Nanobody recognition of ribosome-binding factor A

The target is ribosome-binding factor A from Gammaproteobacteria.

Target sequence: MPKDYPRSLRIAEQIHREIAVMLRDSINDPRVRDFAITEVVVNKDLSTAKVYYTPYTDTDHRAQLQAGLDSCAAHLRKELGRVLHVRCIPKLTFHFDDTTERSTRLEEILIKEKHNNISK

Starting nanobody, numbered sequentially along the chain: QVQLQESGGGLVQPGGSLRLSCAASGRGFRILAGSWFRQAPGKEREFVAVAAWRSVDIFYADSVQGRFTVSRDDAKNTVYLQMNSLKPEDTAVYYCAIHVLLYGNPSSTYWGQGTQVTVSS

Predicted structure:
């Protein structure tokens, strides 16, 4: 990898790969399932990593998934310390990726418009 | 899966300008970042510029800062590199690299075939 490539982006890409595997293979919390990691954003000073995710299914599981991910963040950070070659491991925070929710919302609006036109 | 179409290279005199384009097409992907790299003969590939999609951060290599501008068109899934004040040292094959999320997989990077930029009188 070229040495001038931004370190925050390089670390974000590595965290993305590593935590996707850890969450799939190593976390036994029953709330932590049926989701995908969509993006990791590491800030410029490398102190935090925002981990974006989307559930495969409906919104009722979302709150439990969020709580489960929050509860394993410290463990995941510790495990990242074993594979990242950095002086400080970013603190992990988990965020619902609303990009999927926006697409679903647009679909809902279009369905409602179609029903309204038919009713009129 | 993802196909990249690069364009815009060529021969230009010192001080001239070129604009490179890299358009991503296909199904089932979301762009996370679009970047440019270059490789001169006999040298290692080096980073040039990157535009992140969510954070909107833009980064440049020191050697091109102030002369090159990376930009994007979200509707066209396209990243651009505007290269101004070109120098002979900018002569290289330029590659776009598009970092994508594919069907919920963690991510993948797709590379263009490269486009030659030659700065010579």
């Amino acid at each position: 990898m070229p040495k001038d490539y931004p370190r925050s982006l390089r670390i974000a890409e590595q965290i993305h790969r590593e935590i996707a595997v850890m969450l799939r293979d190593s976390i036994n919390d029953p709330r932590v399932r049926d989701f995908a990691i969509t993006e990791v954003v590491v800030n410029k000073d490398l102190s935090t990593a925002k981990v974006y995710y989307t559930p495969y299914t409906d919104t009722d599981h979302r709150a439990q998934l969020q709580a489960g991910l929050d509860s394993c963040a410290a463990h995941l950070r510790k495990e990242l310390g074993r594979v990242l070659h950095v002086r400080c491991i970013p603190k992990l925070t988990f965020h619902f990726d609303d990009t999927t929710e926006r697409s679903t919302r647009l679909e809902e609006i279009l369905i409602k418009e179609k029903h309204n036109n038919i009713s009129k | 899966q993802v196909q990249l179409q690069e364009s815009g290279g060529g021969l230009v005199q010192p001080g001239g300008s070129l604009r490179l384009s890299c358009a991503a097409s296909g199904r089932g992907f979301r762009i996370l970042a679009g970047s440019w790299f270059r490789q001169a003969p006999g040298k290692e590939r080096e980073f040039v510029a990157v535009a992140a999609w969510r954070s909107v951060d833009i980064f440049y290599a020191d050697s091109v800062q102030g002369r090159f501008t990376v930009s994007r068109d979200d509707a066209k899934n396209t990243v651009y590199l505007q290269m101004n004040s070109l120098k002979p040292e900018d002569t290289a094959v330029y590659y776009c690299a598009i970092h994508v999320l594919l069907y919920g997989n963690p991510s993948s990077t797709y590379w263009g075939q490269g486009t030659q930029v030659t700065v010579s009188s």

All structures and binding effects here are computed, and experiments would be needed to confirm them.

The first candidate carries S55Y in the nanobody's CDR2, where serine only grazes target V41. It is a far poorer predicted binder than the starting design, which remains the parent sequence. No reliable binding arrangement emerges, possibly because an aromatic ring needs more room than is available beside this target strand.

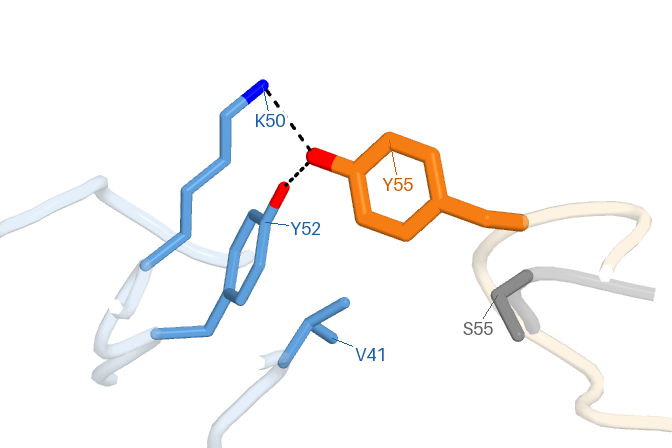
S55Y near target V41, K50 and Y52, with the old side chain in gray, the new one in orange and target residues in blue. Only one of the repeated predictions is pictured each time, with dashes for its possible hydrogen bonds; only those that persist from model to model count as bonds in the text.

I58T+S107T changes two loops. I58 in CDR2 has no consistent partner on the target, while S107 in CDR3 lightly touches target H16. The candidate outperforms the parent sequence in silico, and both replacements are kept. Binder T58 likewise makes no steady contact, but T107 rests against target H16. Threonine's extra methyl group may improve the fit to this helix, although the two replacements cannot be credited separately.

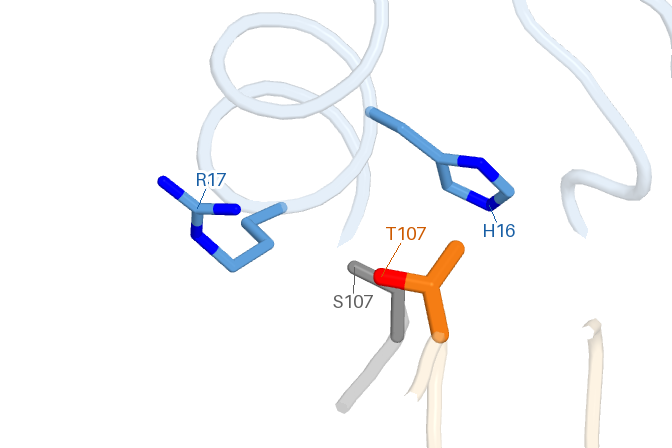
S107T with target H16 and R17.

P106D puts an aspartate in place of a CDR3 proline that lies against target R17. The modelled interaction gets stronger, and this candidate becomes the parent sequence. The aspartate finds no lasting partner, so a new salt bridge does not explain the gain. Instead the nanobody shifts: its S35 packs against and hydrogen-bonds to target Y5, and its F37 meets target D4. Binder F47, H99 and T107 lose their packing with target Y5, E13 and H16, respectively. Removing proline's backbone constraint may let the nanobody settle more favorably.

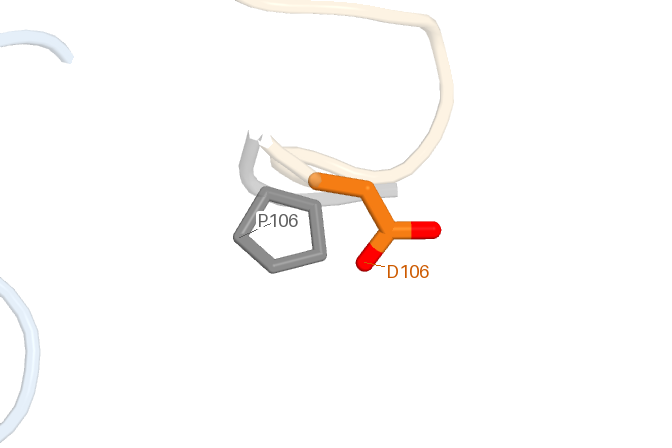
P106D, with the earlier nanobody superimposed on the new pose.

In S35L+Y103D, CDR1 gives up the serine that hydrogen-bonds to target Y5, and CDR3 gives up a tyrosine lying against target E108 and K112. This candidate is expected to be a much weaker binder and is set aside. It cannot be placed on the target with confidence. Leucine lacks the serine hydroxyl, while aspartate removes an aromatic surface and brings negative charge near target E108. Either change could be responsible.

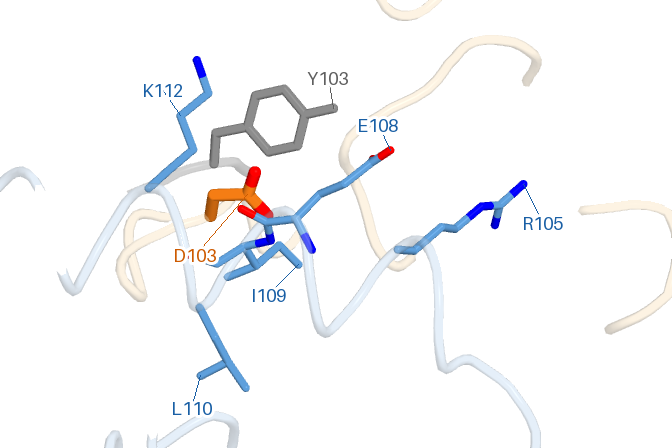
Y103D, overlaid on the parent pose, with target R105, E108, I109, L110 and K112.

T58Y alters a CDR2 residue whose backbone, in the current parent sequence, hydrogen-bonds to target K44. The candidate underperforms by a wide margin in silico, so threonine stays. Tyrosine holds no steady target contact, and the backbone bond disappears. Binder F47 regains target Y5, while binder F37 loses target D4. The larger ring may disturb the local backbone without supplying a contact in return.

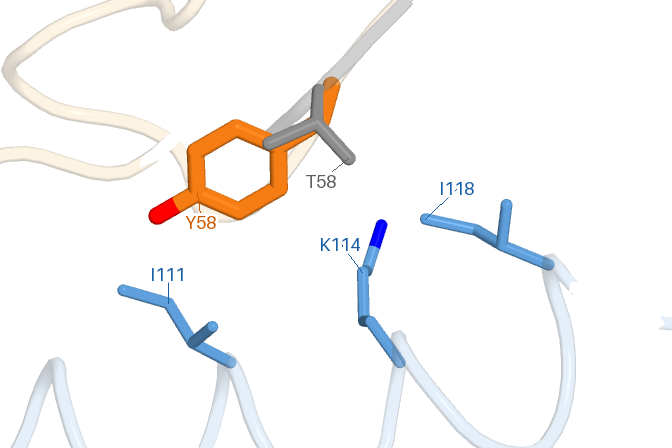
T58Y with target I111, K114 and I118, the earlier nanobody superimposed on the new pose.

V50I+G104R enlarges two residues. V50 in CDR2 nestles against target Y5, P6 and L9, and G104 in CDR3 skims target I109, K112, E113 and N116. The result is a much poorer predicted binder, and neither replacement is retained. With no dependable model of the complex, the cause is uncertain. Isoleucine may overfill a snug nonpolar site, or arginine may crowd the target and restrict a loop that relies on glycine's flexibility.

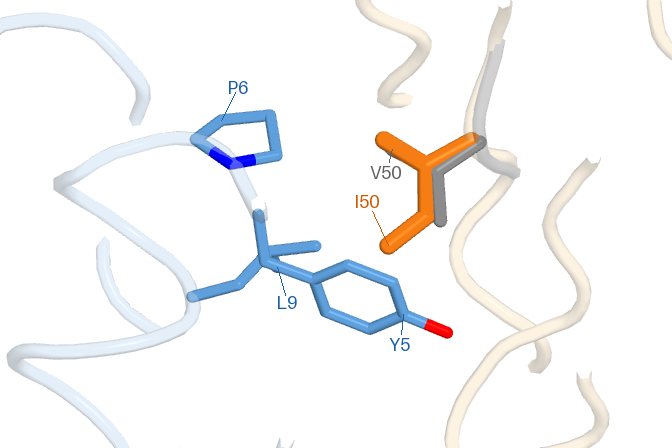
V50I, overlaid on the parent pose, with target Y5, P6 and L9.

R54T replaces a CDR2 arginine that packs against target E39, V41 and Y52 and forms salt bridges with target E39 and D97. The modelled interaction gets far weaker, leaving the parent sequence unchanged. No well-defined complex is found. Arginine combines a long packing surface with a positive tip, and the short, neutral threonine probably cannot serve this acidic patch in either way.

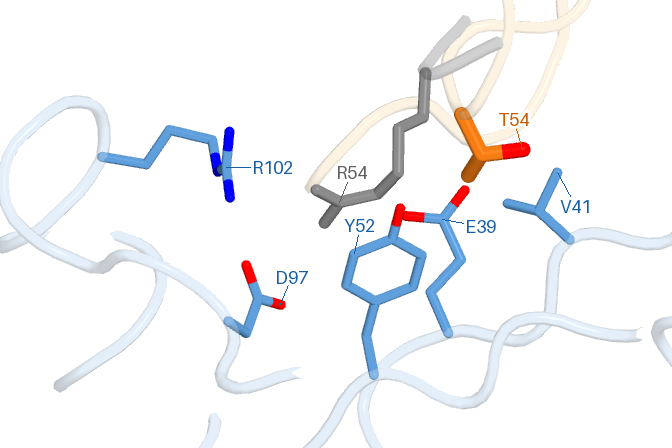
R54T, overlaid on the parent pose, with target E39, V41, Y52 and D97.

V50P+L101I changes the binder valine beside target Y5, P6 and L9, together with a CDR3 leucine that contacts target T38 and I109. In silico the pair underperforms severely and is dropped. Its position on the target is unresolved. Proline removes a backbone hydrogen-bond donor and could distort the start of CDR2, while isoleucine branches closer to the backbone than leucine and may fit differently. Nonpolar character alone appears insufficient at one or both sites.

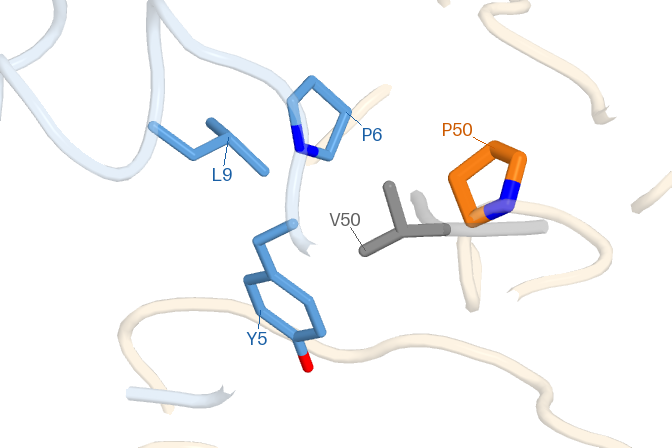
V50P, overlaid on the parent pose, with target Y5, P6 and L9.

S35M+R54Q exchanges the binder serine that bonds to target Y5 and the arginine that pairs with target E39 and D97. A far weaker binder is expected, and the parent sequence stands. The prediction yields no trustworthy contacts. Glutamine is fairly long and polar but cannot form salt bridges, and methionine puts bulk where a small hydroxyl sits in the parent, so both may contribute.

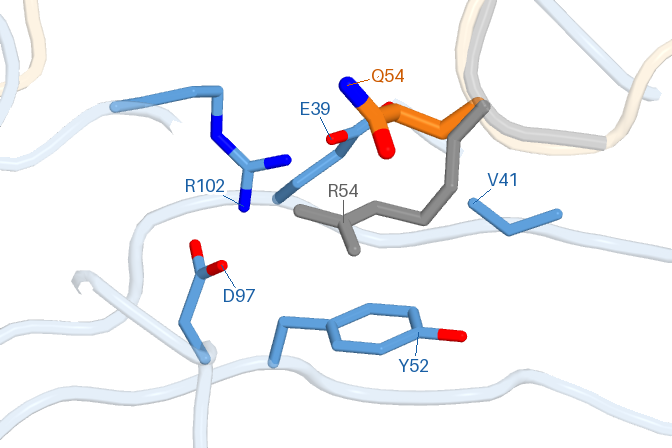
R54Q, overlaid on the parent pose, with target E39, V41, Y52 and D97.

R54V places a compact nonpolar side chain where the binder's arginine spans target E39, V41, Y52 and D97. This candidate is a much poorer predicted binder and is not kept. It has no convincing docked arrangement. Valine, threonine and glutamine all lack arginine's charge and full reach, which suggests that these properties matter here, though the candidates do not separate one from the other.

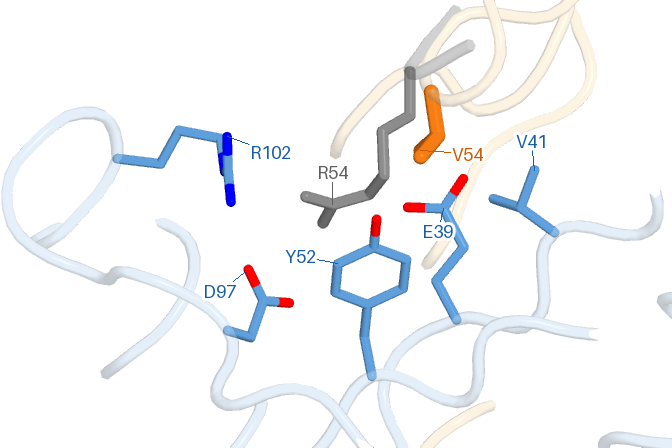
R54V, overlaid on the parent pose, with target E39, V41, Y52 and D97.

S35I changes only the CDR1 serine that packs against and hydrogen-bonds to target Y5. The modelled interaction weakens sharply, so serine is retained. The nanobody's placement becomes uncertain. As with leucine and methionine, the side chain grows and loses its hydroxyl, but here there is no second replacement to share the effect. A small hydrogen-bonding residue seems to suit the space beside the target tyrosine.

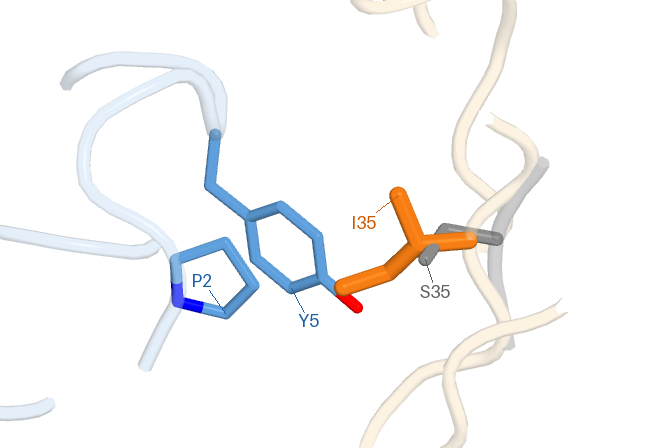
S35I, overlaid on the parent pose, with target P2 and Y5.

F59Q substitutes an amide for the CDR2 aromatic ring that lies against target P6, L9 and K44. The candidate greatly underperforms the parent sequence in silico and is discarded. No reliable interface is available to inspect. Proline, leucine and the hydrocarbon stem of lysine offer a largely nonpolar surface, which a flat phenyl ring probably covers better than flexible, polar glutamine.

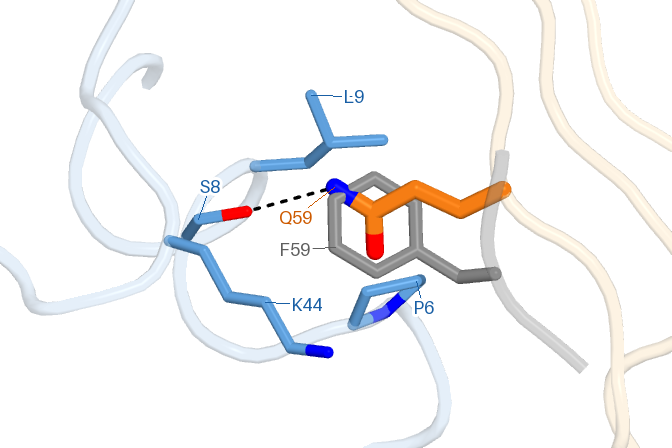
F59Q with target P6, S8, L9 and K44.

A33F adds a ring to a CDR1 alanine that makes only glancing contact with target Y5. The candidate is expected to be a weaker binder, and alanine stays. Phenylalanine does reach target M1 and L9, and binder F47 picks up target Y5. However, binder V50, R54 and D57 lose their packing with target Y5, V41 and K44, respectively. The ring seems to gain its own contacts at the expense of the fit across CDR2.

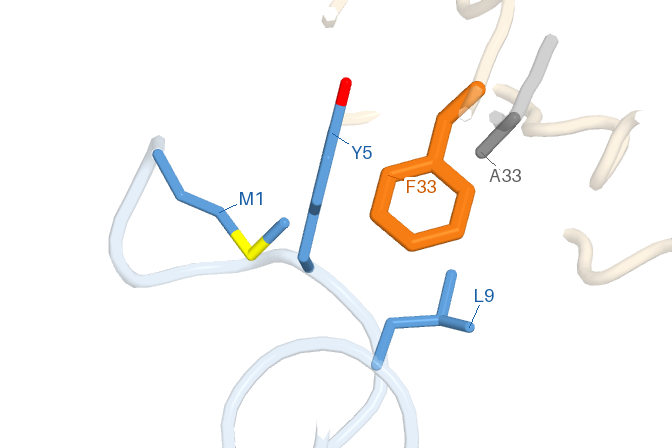
A33F with target M1, Y5 and L9.

V56G removes the side chain of a CDR2 valine that has no steady contact with the target. This gives a better predicted binder, which becomes the parent sequence. Glycine has no regular partner either. Elsewhere, binder L101 gains packing with target H16 and binder T107 with target E13, while binder F37 loses target D4. Local contacts do not explain the gain, but glycine may allow a more relaxed turn that helps the other loops settle.

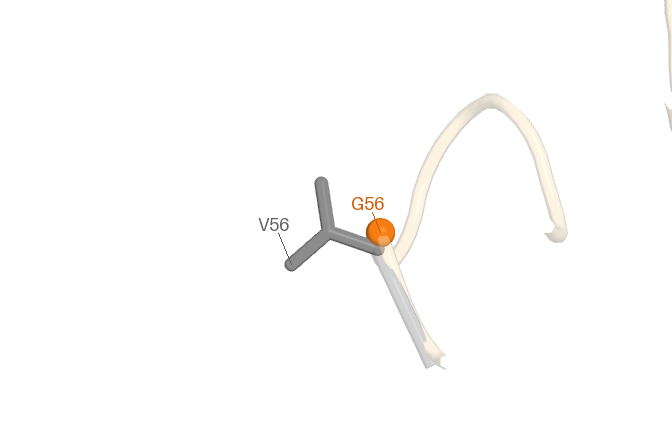
V56G in the nanobody.

L32P introduces proline into CDR1, where leucine leans against target E39. The modelled interaction becomes much weaker, and the replacement is rejected. Proline still touches that glutamate, but the nanobody moves. Its A33 and S35 lose their packing with target Y5, and the serine's hydrogen bond goes too. Binder F47 and T107 gain contacts with target Y5 and H16, respectively, apparently without compensating. Proline probably reshapes CDR1 enough to pull it away from the tyrosine.

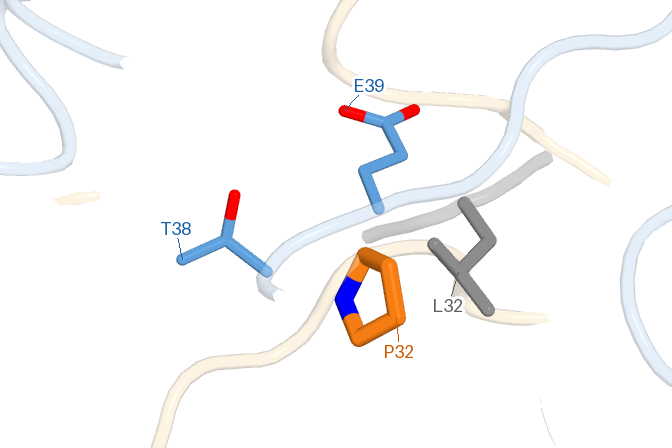
L32P with target T38 and E39.

R27Q+G28Y changes two neighboring CDR1 residues, each of which just brushes target E108. The pair underperforms in silico and is not carried forward. Binder Q27 has no steady contact, whereas Y28 packs against target E108 and K112. As the nanobody shifts, its N105 hydrogen-bonds to the backbone of target I37, and its F47 and T107 meet target Y5 and H16. Yet binder A33 and S35 again lose their hold on target Y5. That loss may outweigh the additions, though neither replacement can be singled out.

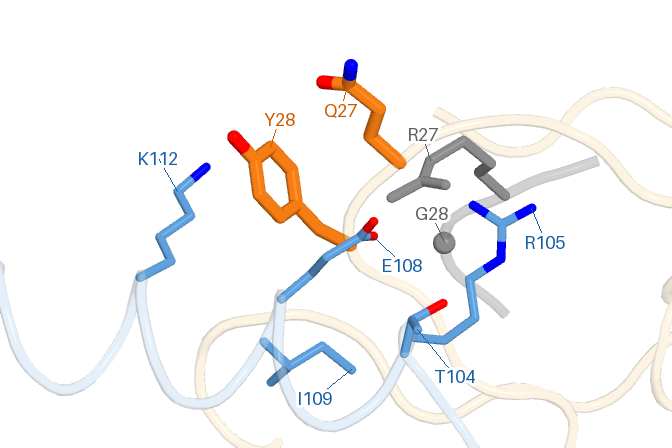
R27Q+G28Y with target T104, R105, E108, I109 and K112.

The best design of the series carries V56G+I58T+P106D+S107T. It is a far better predicted binder than the starting nanobody, and its interface is modelled with confidence.

Final sequence: QVQLQESGGGLVQPGGSLRLSCAASGRGFRILAGSWFRQAPGKEREFVAVAAWRSGDTFYADSVQGRFTVSRDDAKNTVYLQMNSLKPEDTAVYYCAIHVLLYGNDTSTYWGQGTQVTVSS

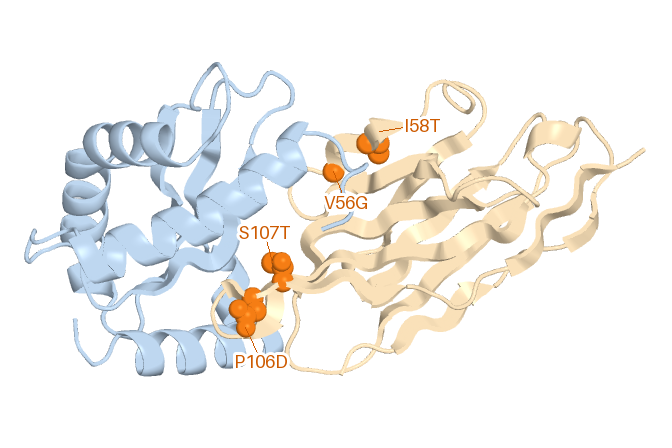
The final complex, with the target in pale blue, the nanobody in pale orange and the side chains that differ from the start as orange spheres.

The predictions favor a binder that fits closely around the target's N-terminal segment, especially Y5. On the nanobody, this means a small residue at 33, a small hydrogen-bonding serine at 35, and the nonpolar surfaces of F37, V50 and F59 against target P2, Y5 and P6. They also favor long, positive side chains facing target E39 and D97. Binder R30 and R54 both form salt bridges there, although only R54 is tested by replacement.

In the favored CDR3, H99 and T107 hydrogen-bond to target E13, L101 lies against target H16 and T38, and Y103 covers target I109 and K112. In CDR2, the backbone of T58 bonds to target K44. Glycine at binder position 56 and aspartate at 106 are preferred without making steady contacts, probably through their effect on loop shape.

The predictions argue against bulky replacements at binder positions 33, 35, 55 and 58, short neutral residues at 54, glutamine in place of the ring at 59, and proline at 32. Across these candidates, they favor preserving the fit around target Y5 and the acidic patch over adding contacts that disturb it.